# Residue replacements in a minibinder against a bacterial transferase

Target, a bacterial transferase: MRDIIILGAGGLARETAFLIDEINRHSATWTILGFADADERSLGAQIGKHKIICTEDSLLEMKVAAAIGIGDPKTLAKITARLQDRPNVSFPNLVHPNVVWDRERIEMGEGNIVCAGSIFTTDIRIGSFNFFNLNCTYGHDIRIASHCVFNPGINLSGGVEIGSRCLIGTGATILQYLTIGDDVTVGAGSVVTKSVASGTTVIGIPAKPLAPKDERA

Starting binder: SNYLSDEEFQVLLAEASYIFDNNYSPSSDPDDFLELVEDKFGEYIDFDDLTDDQREAIEEEAERVR

Computed backbone of the complex, before any changes:
Amino acid sequence: MRDIIILGAGGLARETAFLIDEINRHSATWTILGFADADERSLGAQIGKHKIICTEDSLLEMKVAAAIGIGDPKTLAKITARLQDRPNVSFPNLVHPNVVWDRERIEMGEGNIVCAGSIFTTDIRIGSFNFFNLNCTYGHDIRIASHCVFNPGINLSGGVEIGSRCLIGTGATILQYLTIGDDVTVGAGSVVTKSVASGTTVIGIPAKPLAPKDERA
Amino acid sequence: SNYLSDEEFQVLLAEASYIFDNNYSPSSDPDDFLELVEDKFGEYIDFDDLTDDQREAIEEEAERVR
Repeated sequence: MRDIIILGAGGLARETAFLIDEINRHSATWTILGFADADERSLGAQIGKHKIICTEDSLLEMKVAAAIGIGDPKTLAKITARLQDRPNVSFPNLVHPNVVWDRERIEMGEGNIVCAGSIFTTDIRIGSFNFFNLNCTYGHDIRIASHCVFNPGINLSGGVEIGSRCLIGTGATILQYLTIGDDVTVGAGSVVTKSVASGTTVIGIPAKPLAPKDERA
Repeated sequence: SNYLSDEEFQVLLAEASYIFDNNYSPSSDPDDFLELVEDKFGEYIDFDDLTDDQREAIEEEAERVR
């Protein structure tokens, strides 16, 4: 069994612990040492069956696997920039045993977390440090960069390309062959029918860009 | 326009709440939630022009995450 620490102390970190428990039930693989948090004041706090045992900086001195249970794209990017190139810390992909996918035709980087109920089809390329939450579908020929958070219940149609640091809200749908830039937020329940420029927040059915408060008149 | 529609506001608040619940530690407090809302969506939300219902919704959500 290999030792693993979960970065984060919120709901997604607890869901990551549950994911690892499910992996272990299928094939005993991981020993969860506990959680890491940025705030020293939280050390020793009980989270389910585990505790916050260290800070993120402590990982720099440890030889351990790490799972980043954080659902904020900017925070994912910041943490990984500090830790990714350290030879002492590894970032396994954690995939729920019931995920349906054409594994031999999917490329996936490192540090991705793929929760229960997800369906990946074929000819998909995925970068690193993405969080694929519960019950999502991913069509053929999808390209996803890195540090994205896909909240529960989303549907990505075939041929969609998504940049880095995107947040795709609960229940959102993105239609086929669209390009989503970097740093995009798609609001919960939205249906995206047109490509979305980097740095944009879109919401609604059909999804439309929100105008910044200074530009509304 | 100095306001978001109620629907737009509720989506942004829900996204902020989801991010907060998913990421913040037991030591987080209501001010951390308010900072998150401003950091993520301050470009879109005019805090000086919130309706009473919108202000109450943000305050209630900030207290809930304690």

Every structure and statement about binding here comes from computation rather than experiment.

## Asn2 to His, Lys40 to Met

Binder Asn2 grazes target Arg216, while binder Lys40 forms a salt bridge with target Asp72. The model predicts essentially unaltered binding for these replacements. Neither new residue makes a lasting contact, so the bridge appears dispensable in this pairing. The starting design stays.

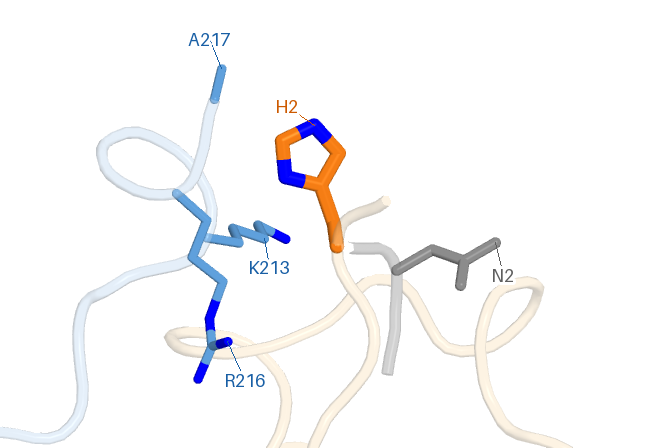
Asn2 to His near target Lys213, Arg216 and Ala217, with the old side chain gray, the new one orange and target residues blue. Each close-up shows one of several predicted models, with close polar atoms joined by dashes; the text goes by what most predictions agree on, which may be fewer bonds.

## Asp21 to Thr, Tyr44 to Lys

Binder Asp21 shares a backbone hydrogen bond with target Gly11, and binder Tyr44 lies against target Thr201 and Leu210 through Pro212. When both replacements enter the starting design, predicted binding declines sharply. The complex cannot be modelled reliably, leaving the cause uncertain, and both are dropped.

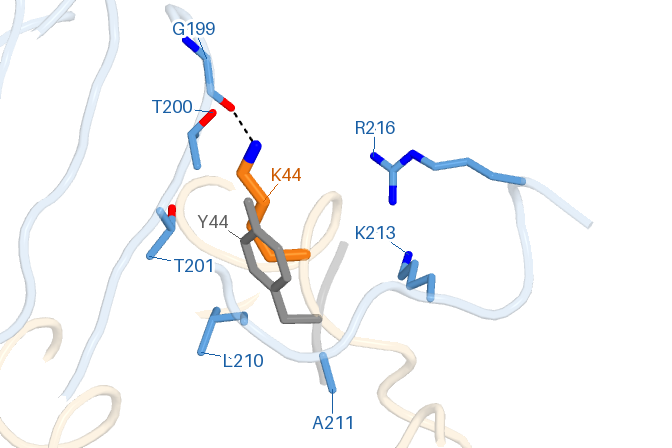
Tyr44 to Lys beside target Thr201, Leu210 and Ala211.

## Glu8 to Leu, Leu12 to Met

Binder Glu8 rests against target Ile203 and Leu210, and binder Leu12 also meets Leu210. Relative to the starting design, the replacements are predicted to disfavor complex formation. No dependable arrangement emerges to explain why, and neither is kept.

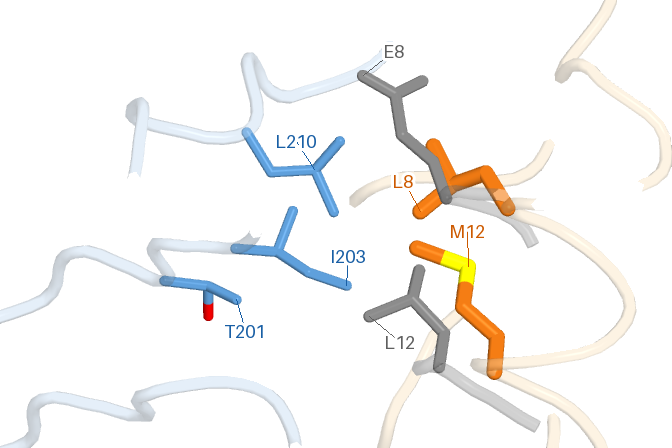
Glu8 to Leu and Leu12 to Met near target Ile203 and Leu210.

## Asp21 to Glu

This trial lengthens the acidic binder residue whose backbone meets target Gly11. After the replacement, the binder is expected to bind about as before. The backbone bond survives, probably because it needs no particular side chain. Binder Tyr18 gains hydrogen bonds to target Asn133 and Asn151 without evident benefit, and Asp21 stays.

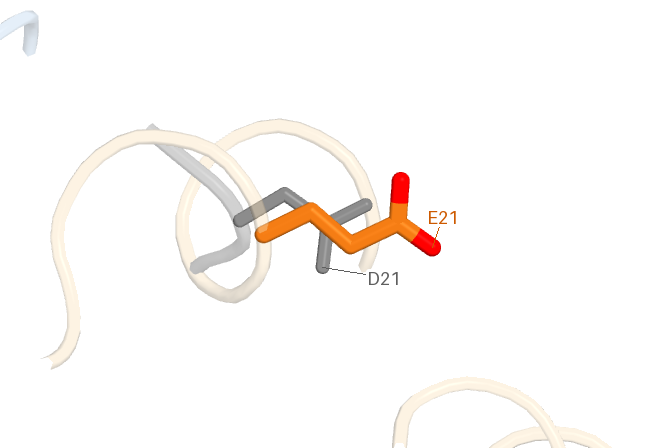
Asp21 to Glu, with no target residue near enough to draw.

## Glu8 to Tyr, Gly42 to Tyr

Binder Glu8 touches target Ile203 and Leu210, while the backbone of binder Gly42 hydrogen-bonds to target Lys213. In this variant, predicted recognition of the target is poorer. Either ring might crowd its surroundings, but the modelled complex is too uncertain to tell. Both replacements are dropped.

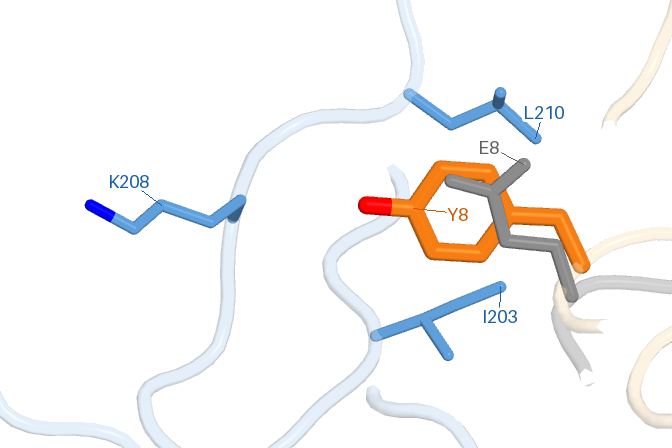
Glu8 to Tyr near target Ile203, Lys208 and Leu210.

## Glu15 to Gln, Tyr24 to Lys

Binder Glu15 contacts target Gly187 and hydrogen-bonds to the Ala188 backbone, while binder Tyr24 only brushes target Ala9 and Gly10. Predicted binding strength for the variant is higher than for the starting design.

Gln15 stays against Gly187, and Lys24 makes a backbone hydrogen bond with Gly10. A neutral amide may be easier to bury than a carboxylate, although either replacement could be responsible. Both pass into the best design so far.

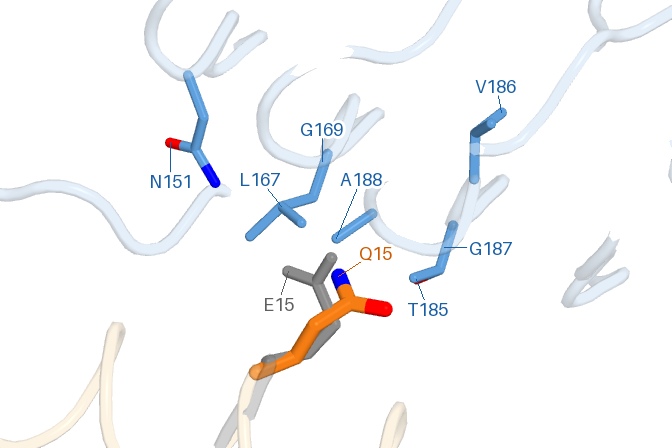
Glu15 to Gln near target Val186, Gly187 and Ala188.

## Asn23 to Asp

Binder Asn23 nestles against target Ile70 and Gly71, hydrogen-bonding to the Gly71 backbone. The model predicts improved binding for this replacement.

Asp23 keeps those contacts and adds a hydrogen bond to the backbone of target Asp72. Both carboxylate oxygens can accept bonds from backbone NH groups, which probably suits this loop despite its nearby negative charge. Asp23 is carried forward.

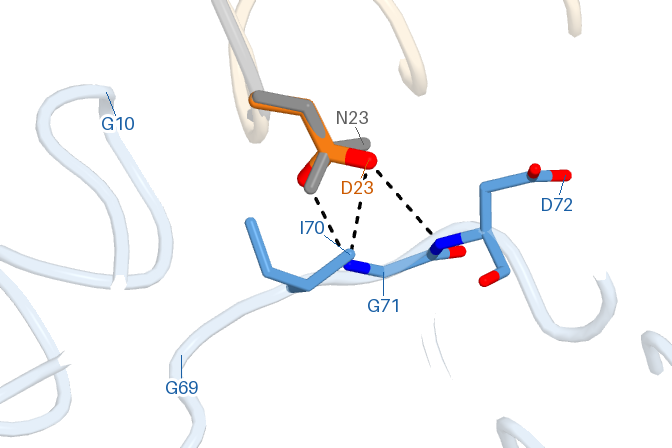
Asn23 to Asp against target Ile70, Gly71 and Asp72.

## Leu12 to Ile, Asp23 to Leu

Binder Leu12 now touches target Ile203 and Leu210, and binder Asp23 holds the Gly71 and Asp72 backbone. When these replacements enter the best design so far, predicted binding falls steeply.

Ile12 retains only Leu210, while Leu23 shifts toward target Asp72 and Thr75 without hydrogen bonding. Either loss could contribute, and neither replacement is kept.

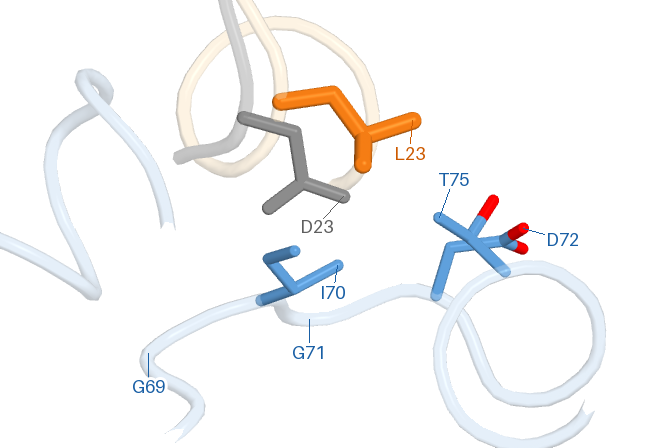
Asp23 to Leu near target Gly71, Asp72 and Thr75.

## Asn22 to Leu, Tyr44 to Leu

Binder Asn22 makes backbone bonds with target Gly11 and Leu12. Binder Tyr44 hydrogen-bonds to target Thr201 and covers Leu210 through Pro212. Relative to the best design so far, the pair is predicted to leave complex formation largely unaffected.

Leu22 preserves the backbone bonds and adds packing against Gly11. Leu44 still touches Thr201 and Leu210 but loses the hydrogen bonds to Thr201. Gains may offset losses, and neither replacement is adopted.

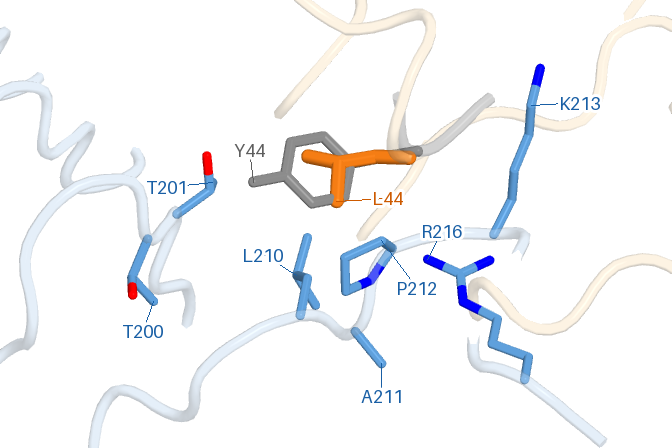
Tyr44 to Leu beside target Thr201, Leu210 and Pro212.

## Leu4 to Phe, Glu43 to Pro

Binder Leu4 contacts target Leu210 and Arg216, while binder Glu43 touches target Pro212 and shares a backbone bond with Lys213. After both replacements, the binder is expected to bind more tightly.

Phe4 hardly reaches Leu210, Pro43 keeps the backbone bond, and binder Asp46 gains a salt bridge with Lys213. Proline may stiffen the loop favorably, but its share cannot be separated. Both are carried forward.

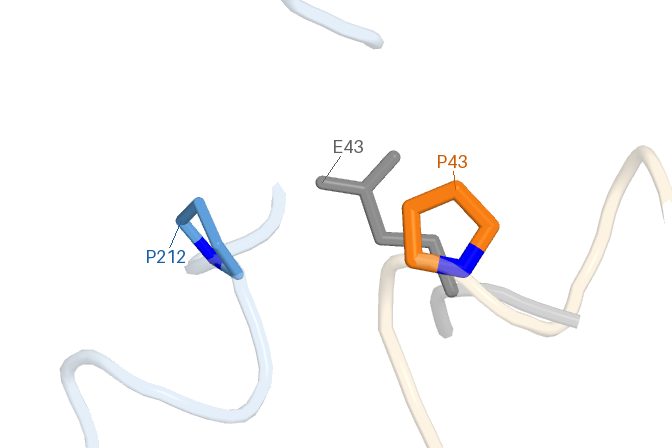
Glu43 to Pro next to target Pro212.

## Asp23 to Ile, Pro26 to Met

Binder Asp23 bonds to the target's Gly71 and Asp72 backbone, and binder Pro26 sits among target Ser42, Ala45, Ile47 and Ile52. In this variant, predicted recognition is much poorer than for the best design so far.

Ile23 touches the loop but cannot supply the side-chain hydrogen bonds, and Met26 keeps only Ile52. Both losses plausibly matter, and the pair is dropped.

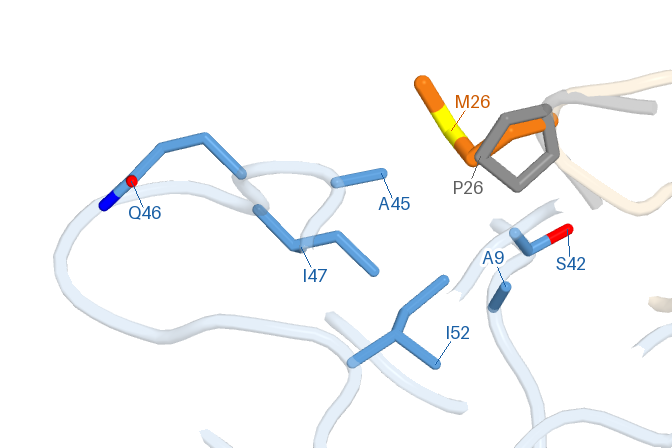
Pro26 to Met among target Ser42, Ala45, Ile47 and Ile52.

## Asp23 to Leu

Here binder Asp23, bonded to target Gly71 and Asp72, changes alone. Predicted binding strength is far lower than for the best design so far.

Leu23 again moves toward target Thr75 without hydrogen bonding, and binder Gln15 loses its hold on target Ala188. This replacement suffices for a large loss, probably because it leaves the loop's backbone without a polar partner. Asp23 stays.

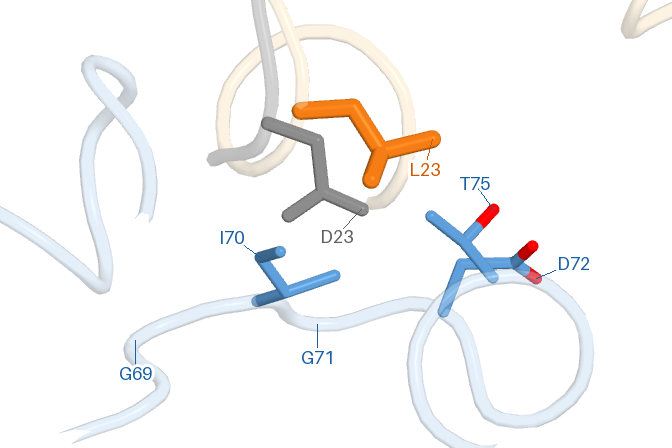
Asp23 to Leu beside the target segment from Gly69 to Asp72, and Thr75.

## Ile19 to His, Asp23 to Leu

Binder Ile19 leans on target Asp72, whose backbone bonds to binder Asp23. The model predicts severely impaired binding for these replacements.

His19 gains a hydrogen bond to Asp72, while Leu23 merely touches it. The new bond apparently cannot substitute for the aspartate's backbone bonds, and both replacements are dropped.

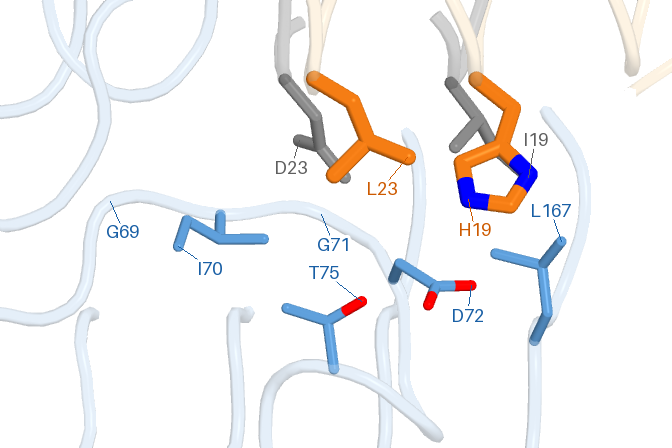
Ile19 to His and Asp23 to Leu near target Gly71, Asp72 and Leu167.

## Tyr44 to Lys

Binder Tyr44 contacts target Thr201, Leu210, Pro212 and Arg216. When lysine takes its place in the best design so far, predicted binding declines.

Lys44 keeps Thr201 and Leu210, but binder Gly42 and Pro43 lose their backbone bonds to target Lys213. Since leucine is tolerated alongside Leu22, the trouble may be positive charge near Lys213 and Arg216 more than the missing ring. Tyr44 stays.

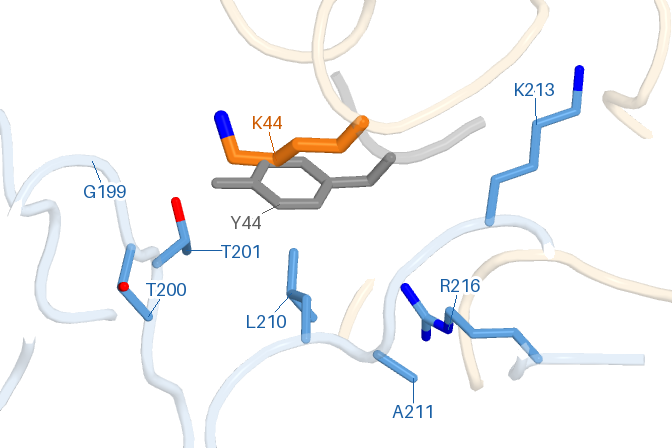
Tyr44 to Lys near target Thr201, Leu210, Lys213 and Arg216.

## Lys40 to Leu

Binder Lys40 still pairs with target Asp72. Relative to the best design so far, this replacement is predicted to disfavor complex formation.

Leu40 makes no lasting contact, and binder Asp39 loses its salt bridge to target Lys74. Met40 also lacks the Asp72 bridge yet is tolerated in the earlier pairing, so side-chain shape or the changed background may matter. Lys40 stays.

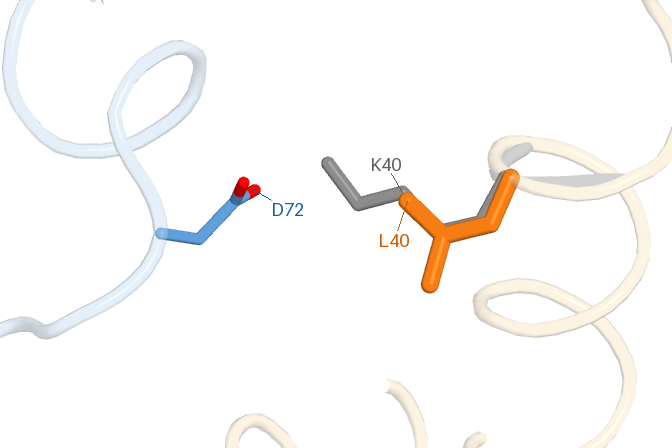
Lys40 to Leu near target Asp72.

## The resulting design

The best design overall carries Phe4, Gln15, Asp23, Lys24 and Pro43, and is predicted to bind far better than the start, with a confidently modelled interface.

Final binder: SNYFSDEEFQVLLAQASYIFDNDKSPSSDPDDFLELVEDKFGPYIDFDDLTDDQREAIEEEAERVR

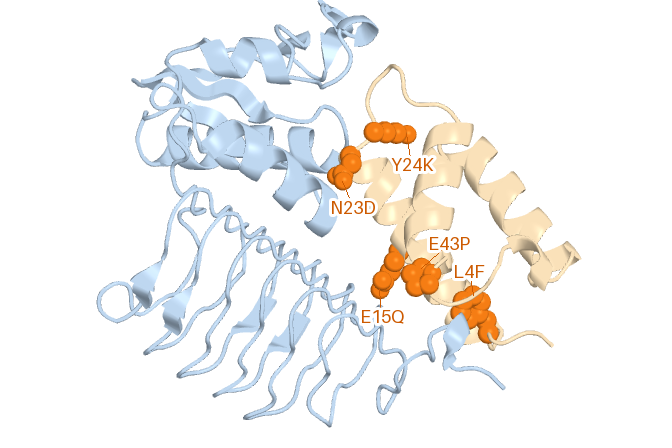
The final complex, with the target pale blue, the binder pale orange and the replaced side chains as orange spheres.

## What this target wants from a binder

The predictions most clearly favor a small hydrogen-bond acceptor at binder position 23, preferably Asp, facing the backbone of target Gly71 and Asp72. They also favor keeping Tyr44 against target Thr201 and Leu210, and Lys40 opposite target Asp72.

Gln15 with Lys24, and Phe4 with Pro43, are supported only as pairs. Binder Glu8, Val11 and Leu12 cover the target's Ile203 and Leu210 patch, and Pro26 fits near target Ile47 and Ile52, though none is tested alone. Binder positions 21 and 22 work largely through backbone bonds and appear to accept some variation.

Above all, the predictions argue against branched hydrophobic side chains at position 23, and also against Lys at 44 and Leu at 40.